A nanobody against a bacterial DUF6597 domain

A phenylalanine on one strand of the target lay where the nanobody's N-terminus, CDR1 and CDR3 converged. That target was a bacterial DUF6597 domain-containing transcriptional factor, possibly just one domain of the full protein. Every structure and binding effect described here was computed, and nothing was measured.

The target sequence was: MIRDNRVKVRFFAPPADLAPCISVLYRMEIDLPEGEVMTDYLHPEWCNLRFFARNLPRAEVADGTTIHGKRFLAAGPSSYPTRFQIGATRMWGLGLLPLGWARFIGVPAADFANTAADGEAEAAFAPFAPWCD

The starting nanobody was: QVQLQESGGGLVQPGGSLTLSCAASGYTYLIATIGWFRQAPGKENEGVAAIDTRDGTTTYADSVKGRFTISRDNAKDTVYLRMNSLKPEDTAIYYCASDMHFIFRSSGYHYWGQGTQVTVSS

Co-folded model of the target and the binder:
């Protein structure tokens, strides 16, 4: 089947005063049988903060390092695909523009290039920790 | 949300040409790949051609290489499939489909048009 009916996404407009900071705000539902996982490669992208409700994913970044079991994954700018293994879940995503990164994160974006971090463990992302709820 | 609309299908004689259009709307800046698929009666869908929206890389099914050309007009968020030297076996409903940079895929593309009929017959 080449039509994908198991992944649904809804886009939300950011508040007008945050439009210079936020490129996209979205919710994604992944509907898979219990215990099943899928593997996919996300295209190279600019900064994205991802919040997972359950069945927390495994992600492999450019240097082969894996991060798993985290409900808040913070990805900086990437030039390489990131490989994900993910089961049925609900997630929210937030794309940041450079101004948004500078305003809300504040550390050099290059510190997180081509990698993903545990957003709950890194102090730089503390303002977004409540989004996990 | 994202919507795709095909146009340009019709009836053409063998050896003829047609150009199909796929107009995209809604969040088009997030589209990673736009492709064309086709389904003939009694057959499974098959990929025909695809174009990467960032670097312009194109791919083609072996059955259409040298005859079909996919291209994109970035200013109009429109992708074209120019089909030359059409054969009866090219008869099918042609669908435009897309994925997005940050959306997980299980096995296929997330957004699809309604299809446009191409018939190659004497």
């Amino acid at each position: 089947m080449i039509r994908d009916n198991r992944v649904k996404v809804r886009f939300f407009a950011p508040p007008a005063d945050l439009a210079p900071c936020i490129s996209v705000l979205y919710r994604m539902e992944i509907d898979l049988p219990e215990g099943e996982v899928m593997t996919d490669y996300l295209h190279p992208e600019w900064c994205n903060l991802r919040f997972f409700a359950r069945n927390l994913p495994r992600a492999e970044v450019a240097d082969g390092t894996t991060i798993h079991g985290k409900r808040f994954l913070a990805a900086g700018p990437s030039s390489y695909p990131t490989r994900f293994q993910i089961g049925a879940t609900r997630m929210w995503g937030l794309g940041l523009l450079p101004l948004g990164w500078a305003r809300f994160i504040g550390v050099p974006a290059a510190d997180f290039a081509n990698t993903a971090a545990d957003g709950e463990a890194e102090a730089a992302f503390a303002p977004f920790a409540p989004w996990c709820d | 949300q994202v919507q795709l609309q095909e146009s340009g299908g019709g009836l053409v004689q063998p050896g003829g040409s047609l150009t199909l259009s796929c107009a995209a709307s809604g969040y088009t800046y997030l589209i990673a790949t736009i492709g064309w698929f086709r389904q003939a009666p009694g057959k499974e869908n098959e990929g025909v051609a695809a174009i990467d929206t960032r670097d312009g890389t194109t791919t083609y099914a072996d059955s259409v290489k040298g005859r079909f050309t996919i291209s994109r007009d970035n200013a109009k968020d429109t992708v074209y499939l120019r089909m030359n030297s059409l054969k009866p076996e090219d008869t099918a409903i042609y669908y435009c489909a897309s994925d997005m940079h940050f959306i997980f895929r299980s096995s296929g593309y997330h957004y699809w048009g309604q299809g446009t009929q191409v018939t190659v017959s004497s």

Numbering runs sequentially along each chain, without an antibody scheme. The phenylalanine was the target's F11, touched by the binder's Q1, Y27, L30, M100 and F102. Further along CDR3, F104 sat among the target's M28, I30, M38, L42, F84 and I86. Each variant was compared with the reference, the best design up to that point, which was initially the starting nanobody.

The first variant, A32L with H101R, was predicted to impair binding. Both original residues had rested against the target's H43, and H101 had also made a backbone hydrogen bond to it. Longer side chains may have fitted poorly there, but the variant could not be placed reliably, so its contacts were unknown.

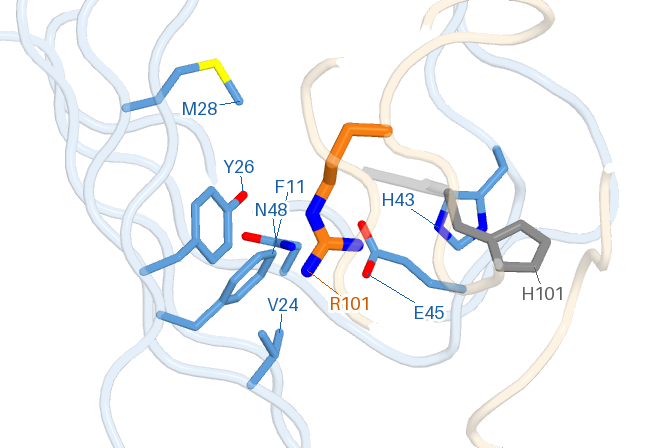
H101R near the target's Y26, H43 and E45, with the old side chain gray, the new one orange and target residues blue. In every panel, a dashed line is a polar contact in that particular model; the text counts only contacts that most of the models share.

Y27P with F104L came out behind in the prediction, with an uncertain binding geometry. Y27 had lain against the target's F11, and F104 in the hydrophobic pocket around M28 and F84. Proline restricts the backbone and leucine fills less space than phenylalanine, so either change could have cost packing.

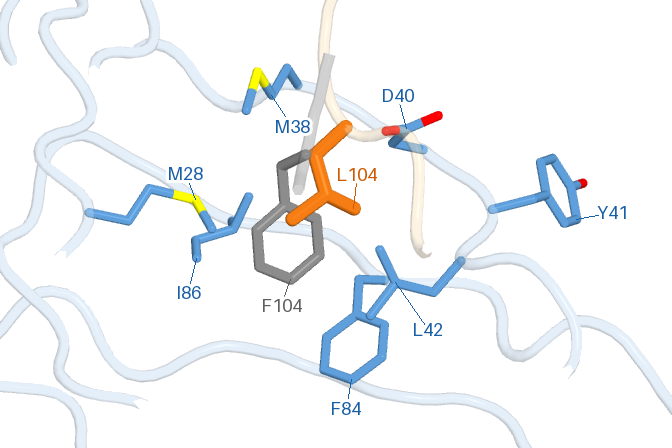
F104L, laid onto the reference pose, with the target's M28, L42, F84 and I86.

The variant carrying I103A and F104N was predicted to bind more weakly. I103 had covered the target's V9 and M28, next to the pocket holding F104. No dependable complex emerged, plausibly because a methyl group and a polar amide offered little to this greasy surface.

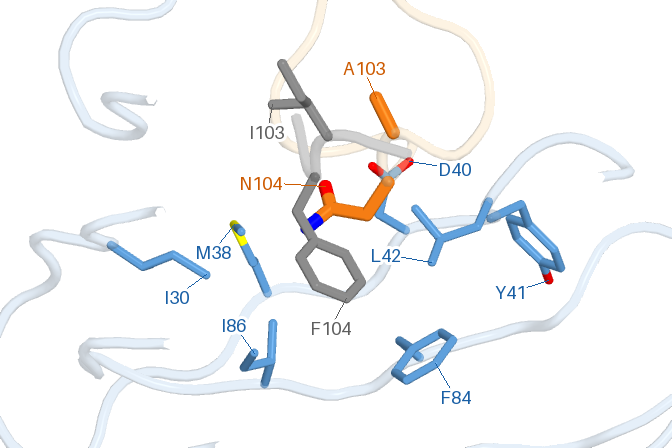
F104N and I103A, laid onto the reference pose, near the target's I30, L42, F84 and I86.

I103N with F104Y also fell behind in the prediction. Its placement was doubtful, but both changes brought polar groups to hydrophobic positions. Burying an amide or hydroxyl is generally costly unless it finds a hydrogen-bond partner.

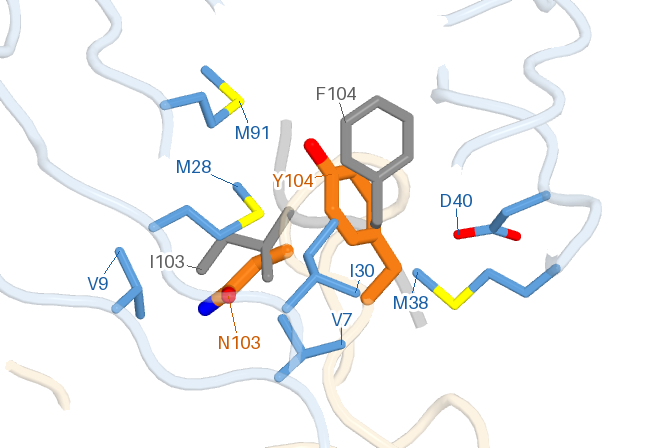
F104Y and I103N, laid onto the reference pose, with the target's V7, V9, M28 and I30.

Together, Y27R, A32T and G108F were predicted to impair binding. They removed a ring from the target's F11, put a branched side chain by H43, and added bulk where glycine had only grazed I2 and D4. Without a trustworthy structure, their effects could not be separated.

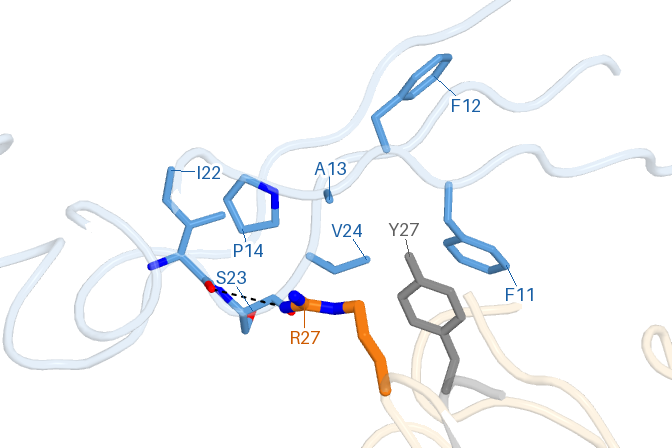
Y27R beside the target's F11, F12, A13 and V24.

Weaker binding was also predicted for F102D with S106D. F102 had contacted the target's F11, V24 and Y26, while S106 had hydrogen-bonded to its D4. The new arrangement was unresolved, though one carboxylate on a nonpolar patch and another near an acid seemed unfavorable.

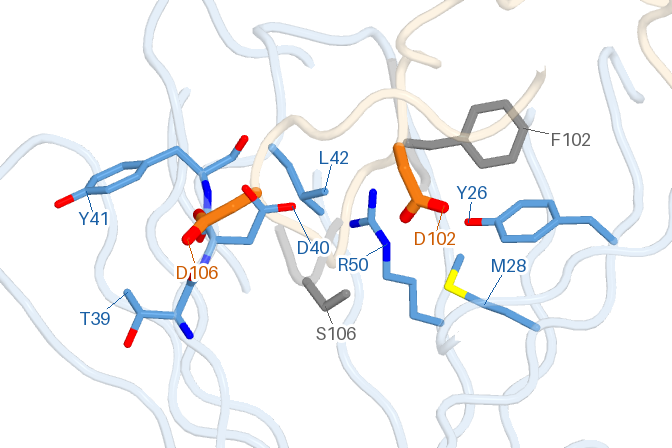
F102D and S106D, laid onto the reference pose, near the target's Y26, D40 and R50.

A32Y with F102V was predicted to improve binding. Y32 kept the contact with the target's H43, now offering it an aromatic ring. V102 still touched F11 and Y26 but no longer V24. Elsewhere, the binder's R105 gained a backbone hydrogen bond to the target's Y41 and Q1 reached R10, while contacts of I103 with M28 and S106 with R6 disappeared. The smaller valine may have let CDR3 settle differently, although neither change was tested alone. This variant became the reference.

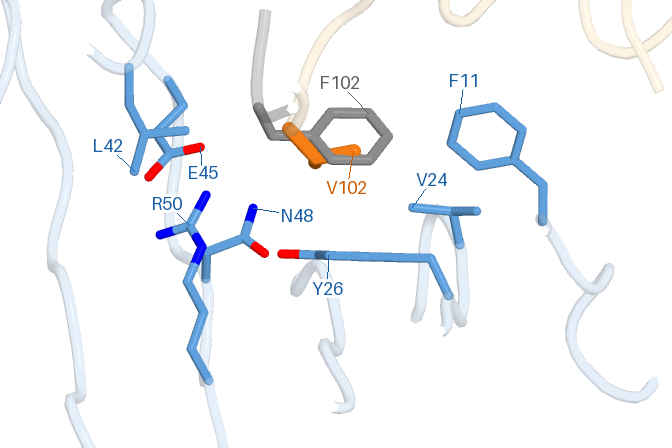
F102V with the target's F11, V24 and Y26.

The combination of Y27F, R105G and S106G came out ahead in the prediction. F27 gave up tyrosine's hydrogen bond to the backbone of the target's F11, but extended its packing from F11 and F12 to A13 and V24. G105 lost arginine's contacts with the target's D40 and H43 yet kept the backbone bond to Y41. G106 retained a backbone bond to D40, serine's partner in the reference, and added one to Y41. Glycine's flexibility perhaps helped the loop lie along this strand. All three changes were carried forward.

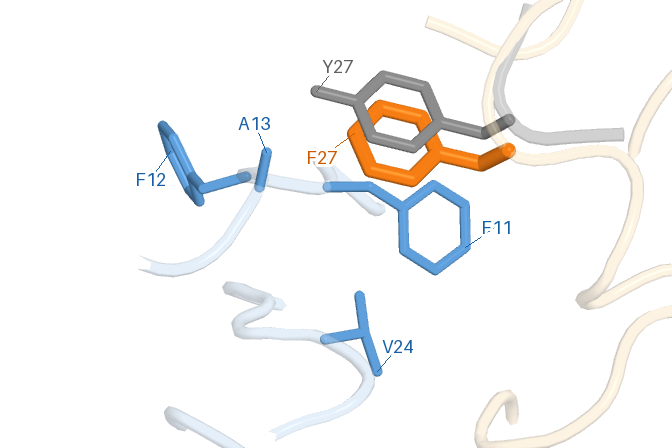
Y27F against the target's F11, F12, A13 and V24.

Y32S with V102F was predicted to bind far more weakly. Y32 had leaned on the target's H43 and P44, whereas serine made no lasting contact. The restored F102 reached V24, Y26, E45 and R50, but both it and the binder's I103 lost touch with the target's F11. The extra contacts evidently did not make up for what the two changes cost.

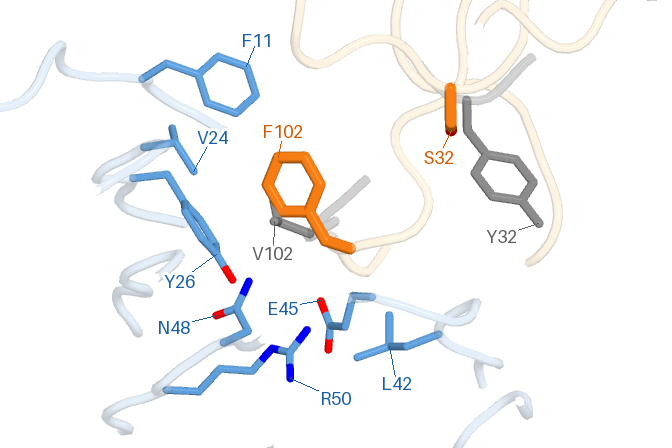
V102F and Y32S, with the target's F11, V24, Y26, E45 and R50.

V102A, F104Y and S107R together came out far behind in the prediction, with no reliable placement. They trimmed the side chain against the target's F11 and Y26, added a hydroxyl in the pocket, and replaced a serine that hydrogen-bonded to D40. Arginine can pair with aspartate, but any such benefit did not rescue this variant.

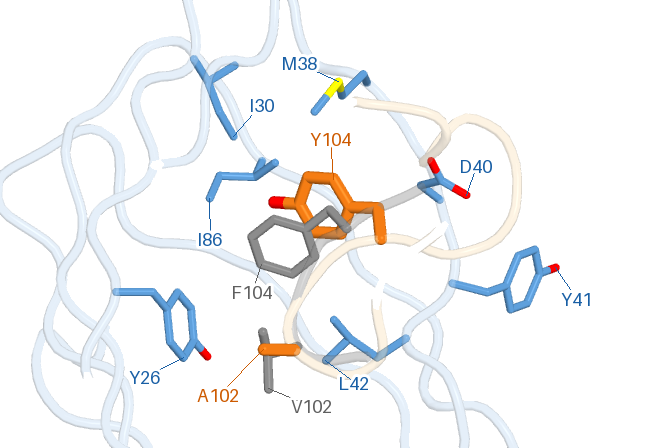
F104Y and V102A near the target's Y26, I30, L42 and I86.

Y32G, I103P and F104V were predicted to impair binding severely. The original residues had covered the target's H43 and P44, its V9, F11 and M28, and the pocket, respectively. The modelled complex was unreliable, but shrinking all three probably removed much of the packing.

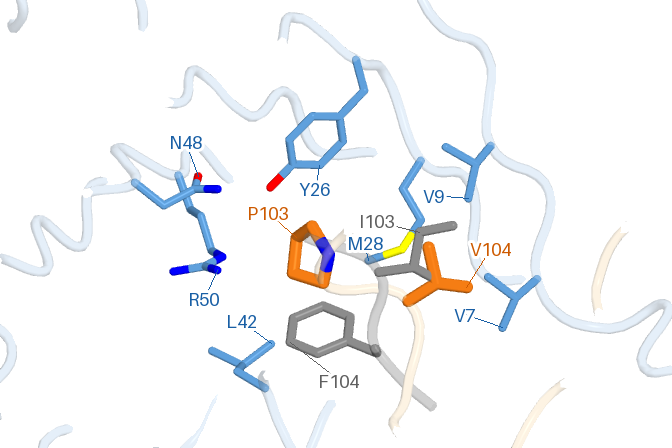
F104V and I103P with the target's V7, V9, M28 and L42.

Much weaker binding was predicted for Y29R with Y109V. Y29 had touched the target's S23 and hydrogen-bonded to its backbone, while Y109 had rested on M1. No clear binding mode remained, and these modest contacts did not readily explain so large a loss.

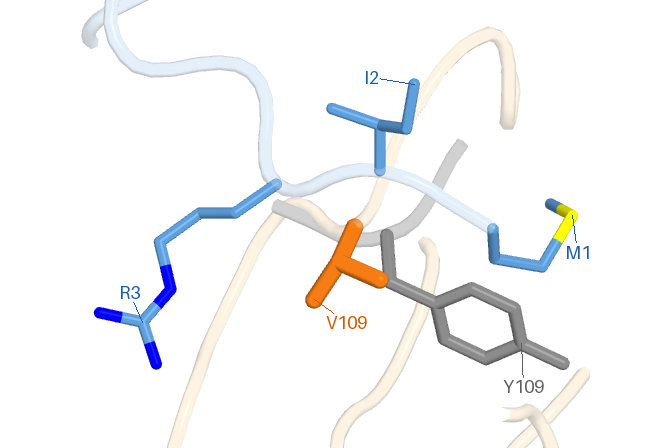
Y109V, laid onto the reference pose, beside the target's M1, I2 and R3.

Y29L with I103M landed far behind in the prediction. Leucine, which has no side-chain donor, lost the hydrogen bond to the target's S23 and found no stable partner. M103 kept the target's V9 and F11 but left M28, and the bonds from the binder's G105 to Y41 and S107 to D40 vanished. Hydrophobicity alone was apparently not enough at one or both positions.

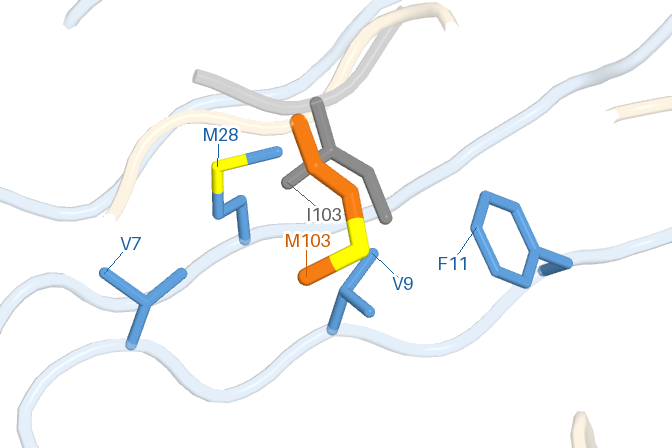
I103M with the target's V7, V9, F11 and M28.

The pair D99S and Y109Q was predicted to impair binding greatly. D99 had hydrogen-bonded to the target's H43, and Y109 had supplied a ring against M1. Serine may have been too short to replace the aspartate, though the structure was too uncertain to show this.

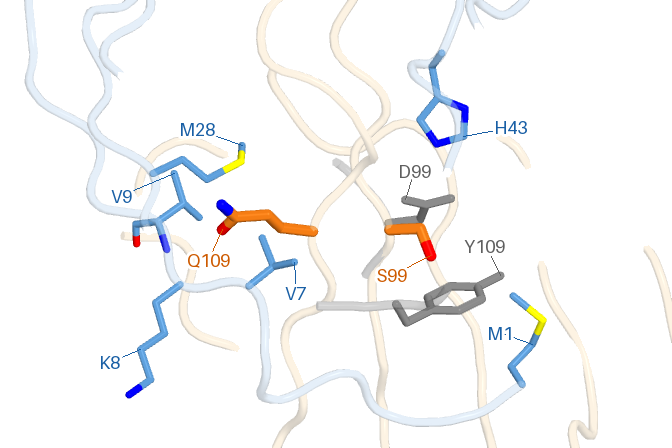
Y109Q and D99S, laid onto the reference pose, near the target's M1 and H43.

V102G with F104P was predicted to bind much more weakly, and gave no credible complex. Glycine left no side chain for the target's F11 and Y26. Proline probably could not fill the pocket and may also have distorted the loop.

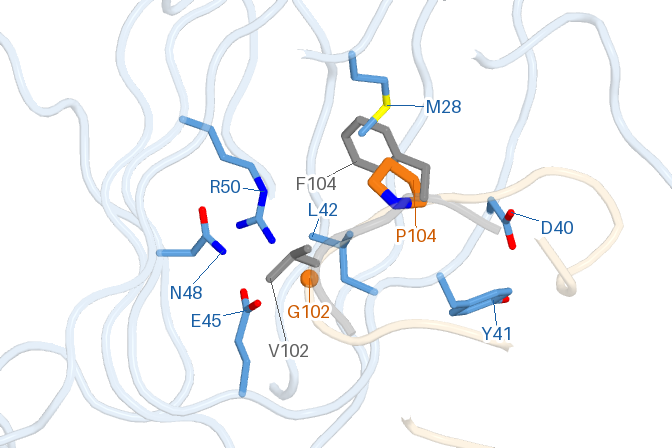
F104P and V102G with the target's M28, L42 and R50.

Y29H with Y111F was predicted to bind more tightly. Histidine preserved the hydrogen bond to the backbone of the target's S23, with less packing. F111 traded tyrosine's bond to the backbone of the target's V9 for nonpolar contact with that residue, and stayed against F11. The binder also gained contacts with the target's I2 through F37 and Y109, and with R50 through F104. A purely hydrophobic ring may have suited V9 better, but the credit belonged to the pair, which entered the reference.

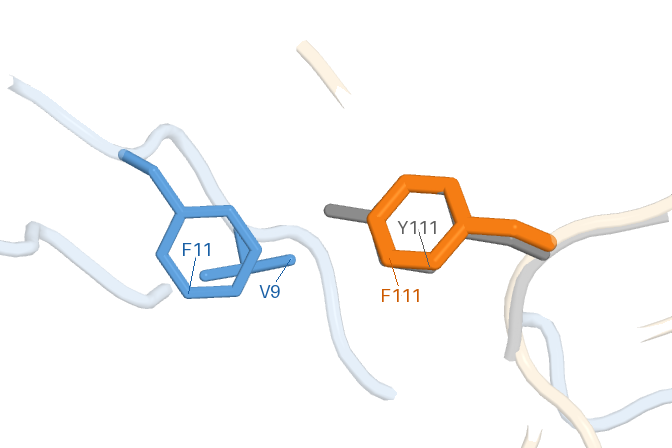
Y111F against the target's V9 and F11.

L30F with I103G came out far behind in the prediction and could not be positioned with confidence. L30 had fitted against the target's F11 and V24, where a ring may have been too bulky. Glycine removed the side chain that had spanned V7, V9, F11 and M28.

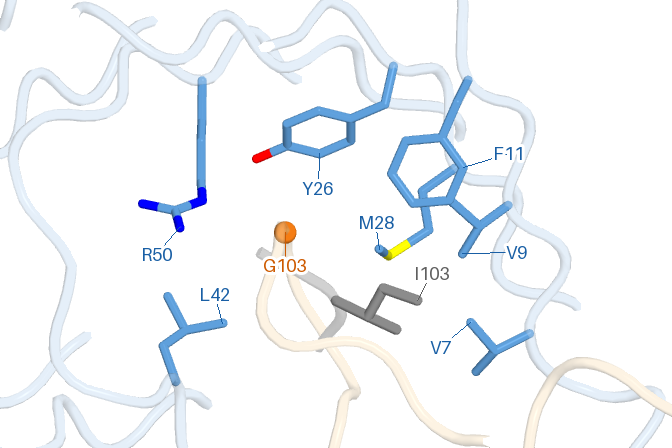
I103G with the target's V7, V9, F11 and M28.

The best design overall was the Y29H and Y111F variant, which also carried Y27F, A32Y, F102V, R105G and S106G. It was predicted to bind far more tightly than the start, with moderate confidence in the modelled interface.

Its sequence was: QVQLQESGGGLVQPGGSLTLSCAASGFTHLIYTIGWFRQAPGKENEGVAAIDTRDGTTTYADSVKGRFTISRDNAKDTVYLRMNSLKPEDTAIYYCASDMHVIFGGSGYHFWGQGTQVTVSS

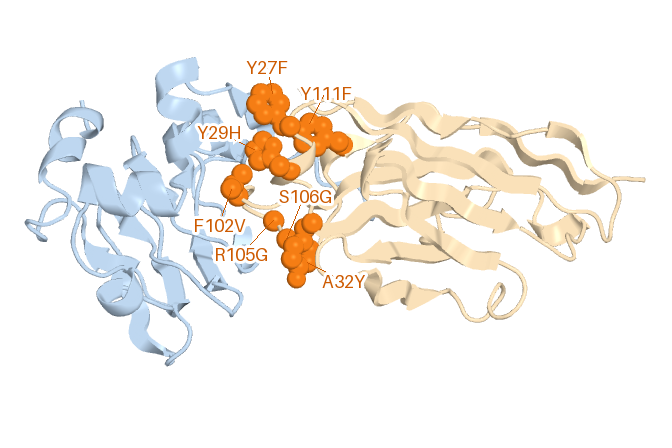
The final complex, with the target pale blue, the binder pale orange and side chains differing from the start as orange spheres.

What the predictions favored, bearing in mind that changes always came in groups, was close hydrophobic cover for the target's V9 and F11, supplied by the binder's F27, L30, V102, I103 and F111. They also favored phenylalanine at binder position 104, in the pocket lined by the target's M28, L42, F52, F84 and I86. Every variant that replaced I103 or F104 fell behind, even with similar side chains.

Around that core, they favored a hydrogen-bonding ring at binder position 29 for the target's S23, with Y32 and D99 against its H43. Glycines at 105 and 106, followed by S107, suited the target's D40 and Y41, while the binder's Y109 and W112 held its N-terminus. The predictions argued against charge or polarity on the hydrophobic patches, against proline, glycine or alanine at binder positions 102 to 104, and against assuming that a larger side chain with more contacts makes a better design.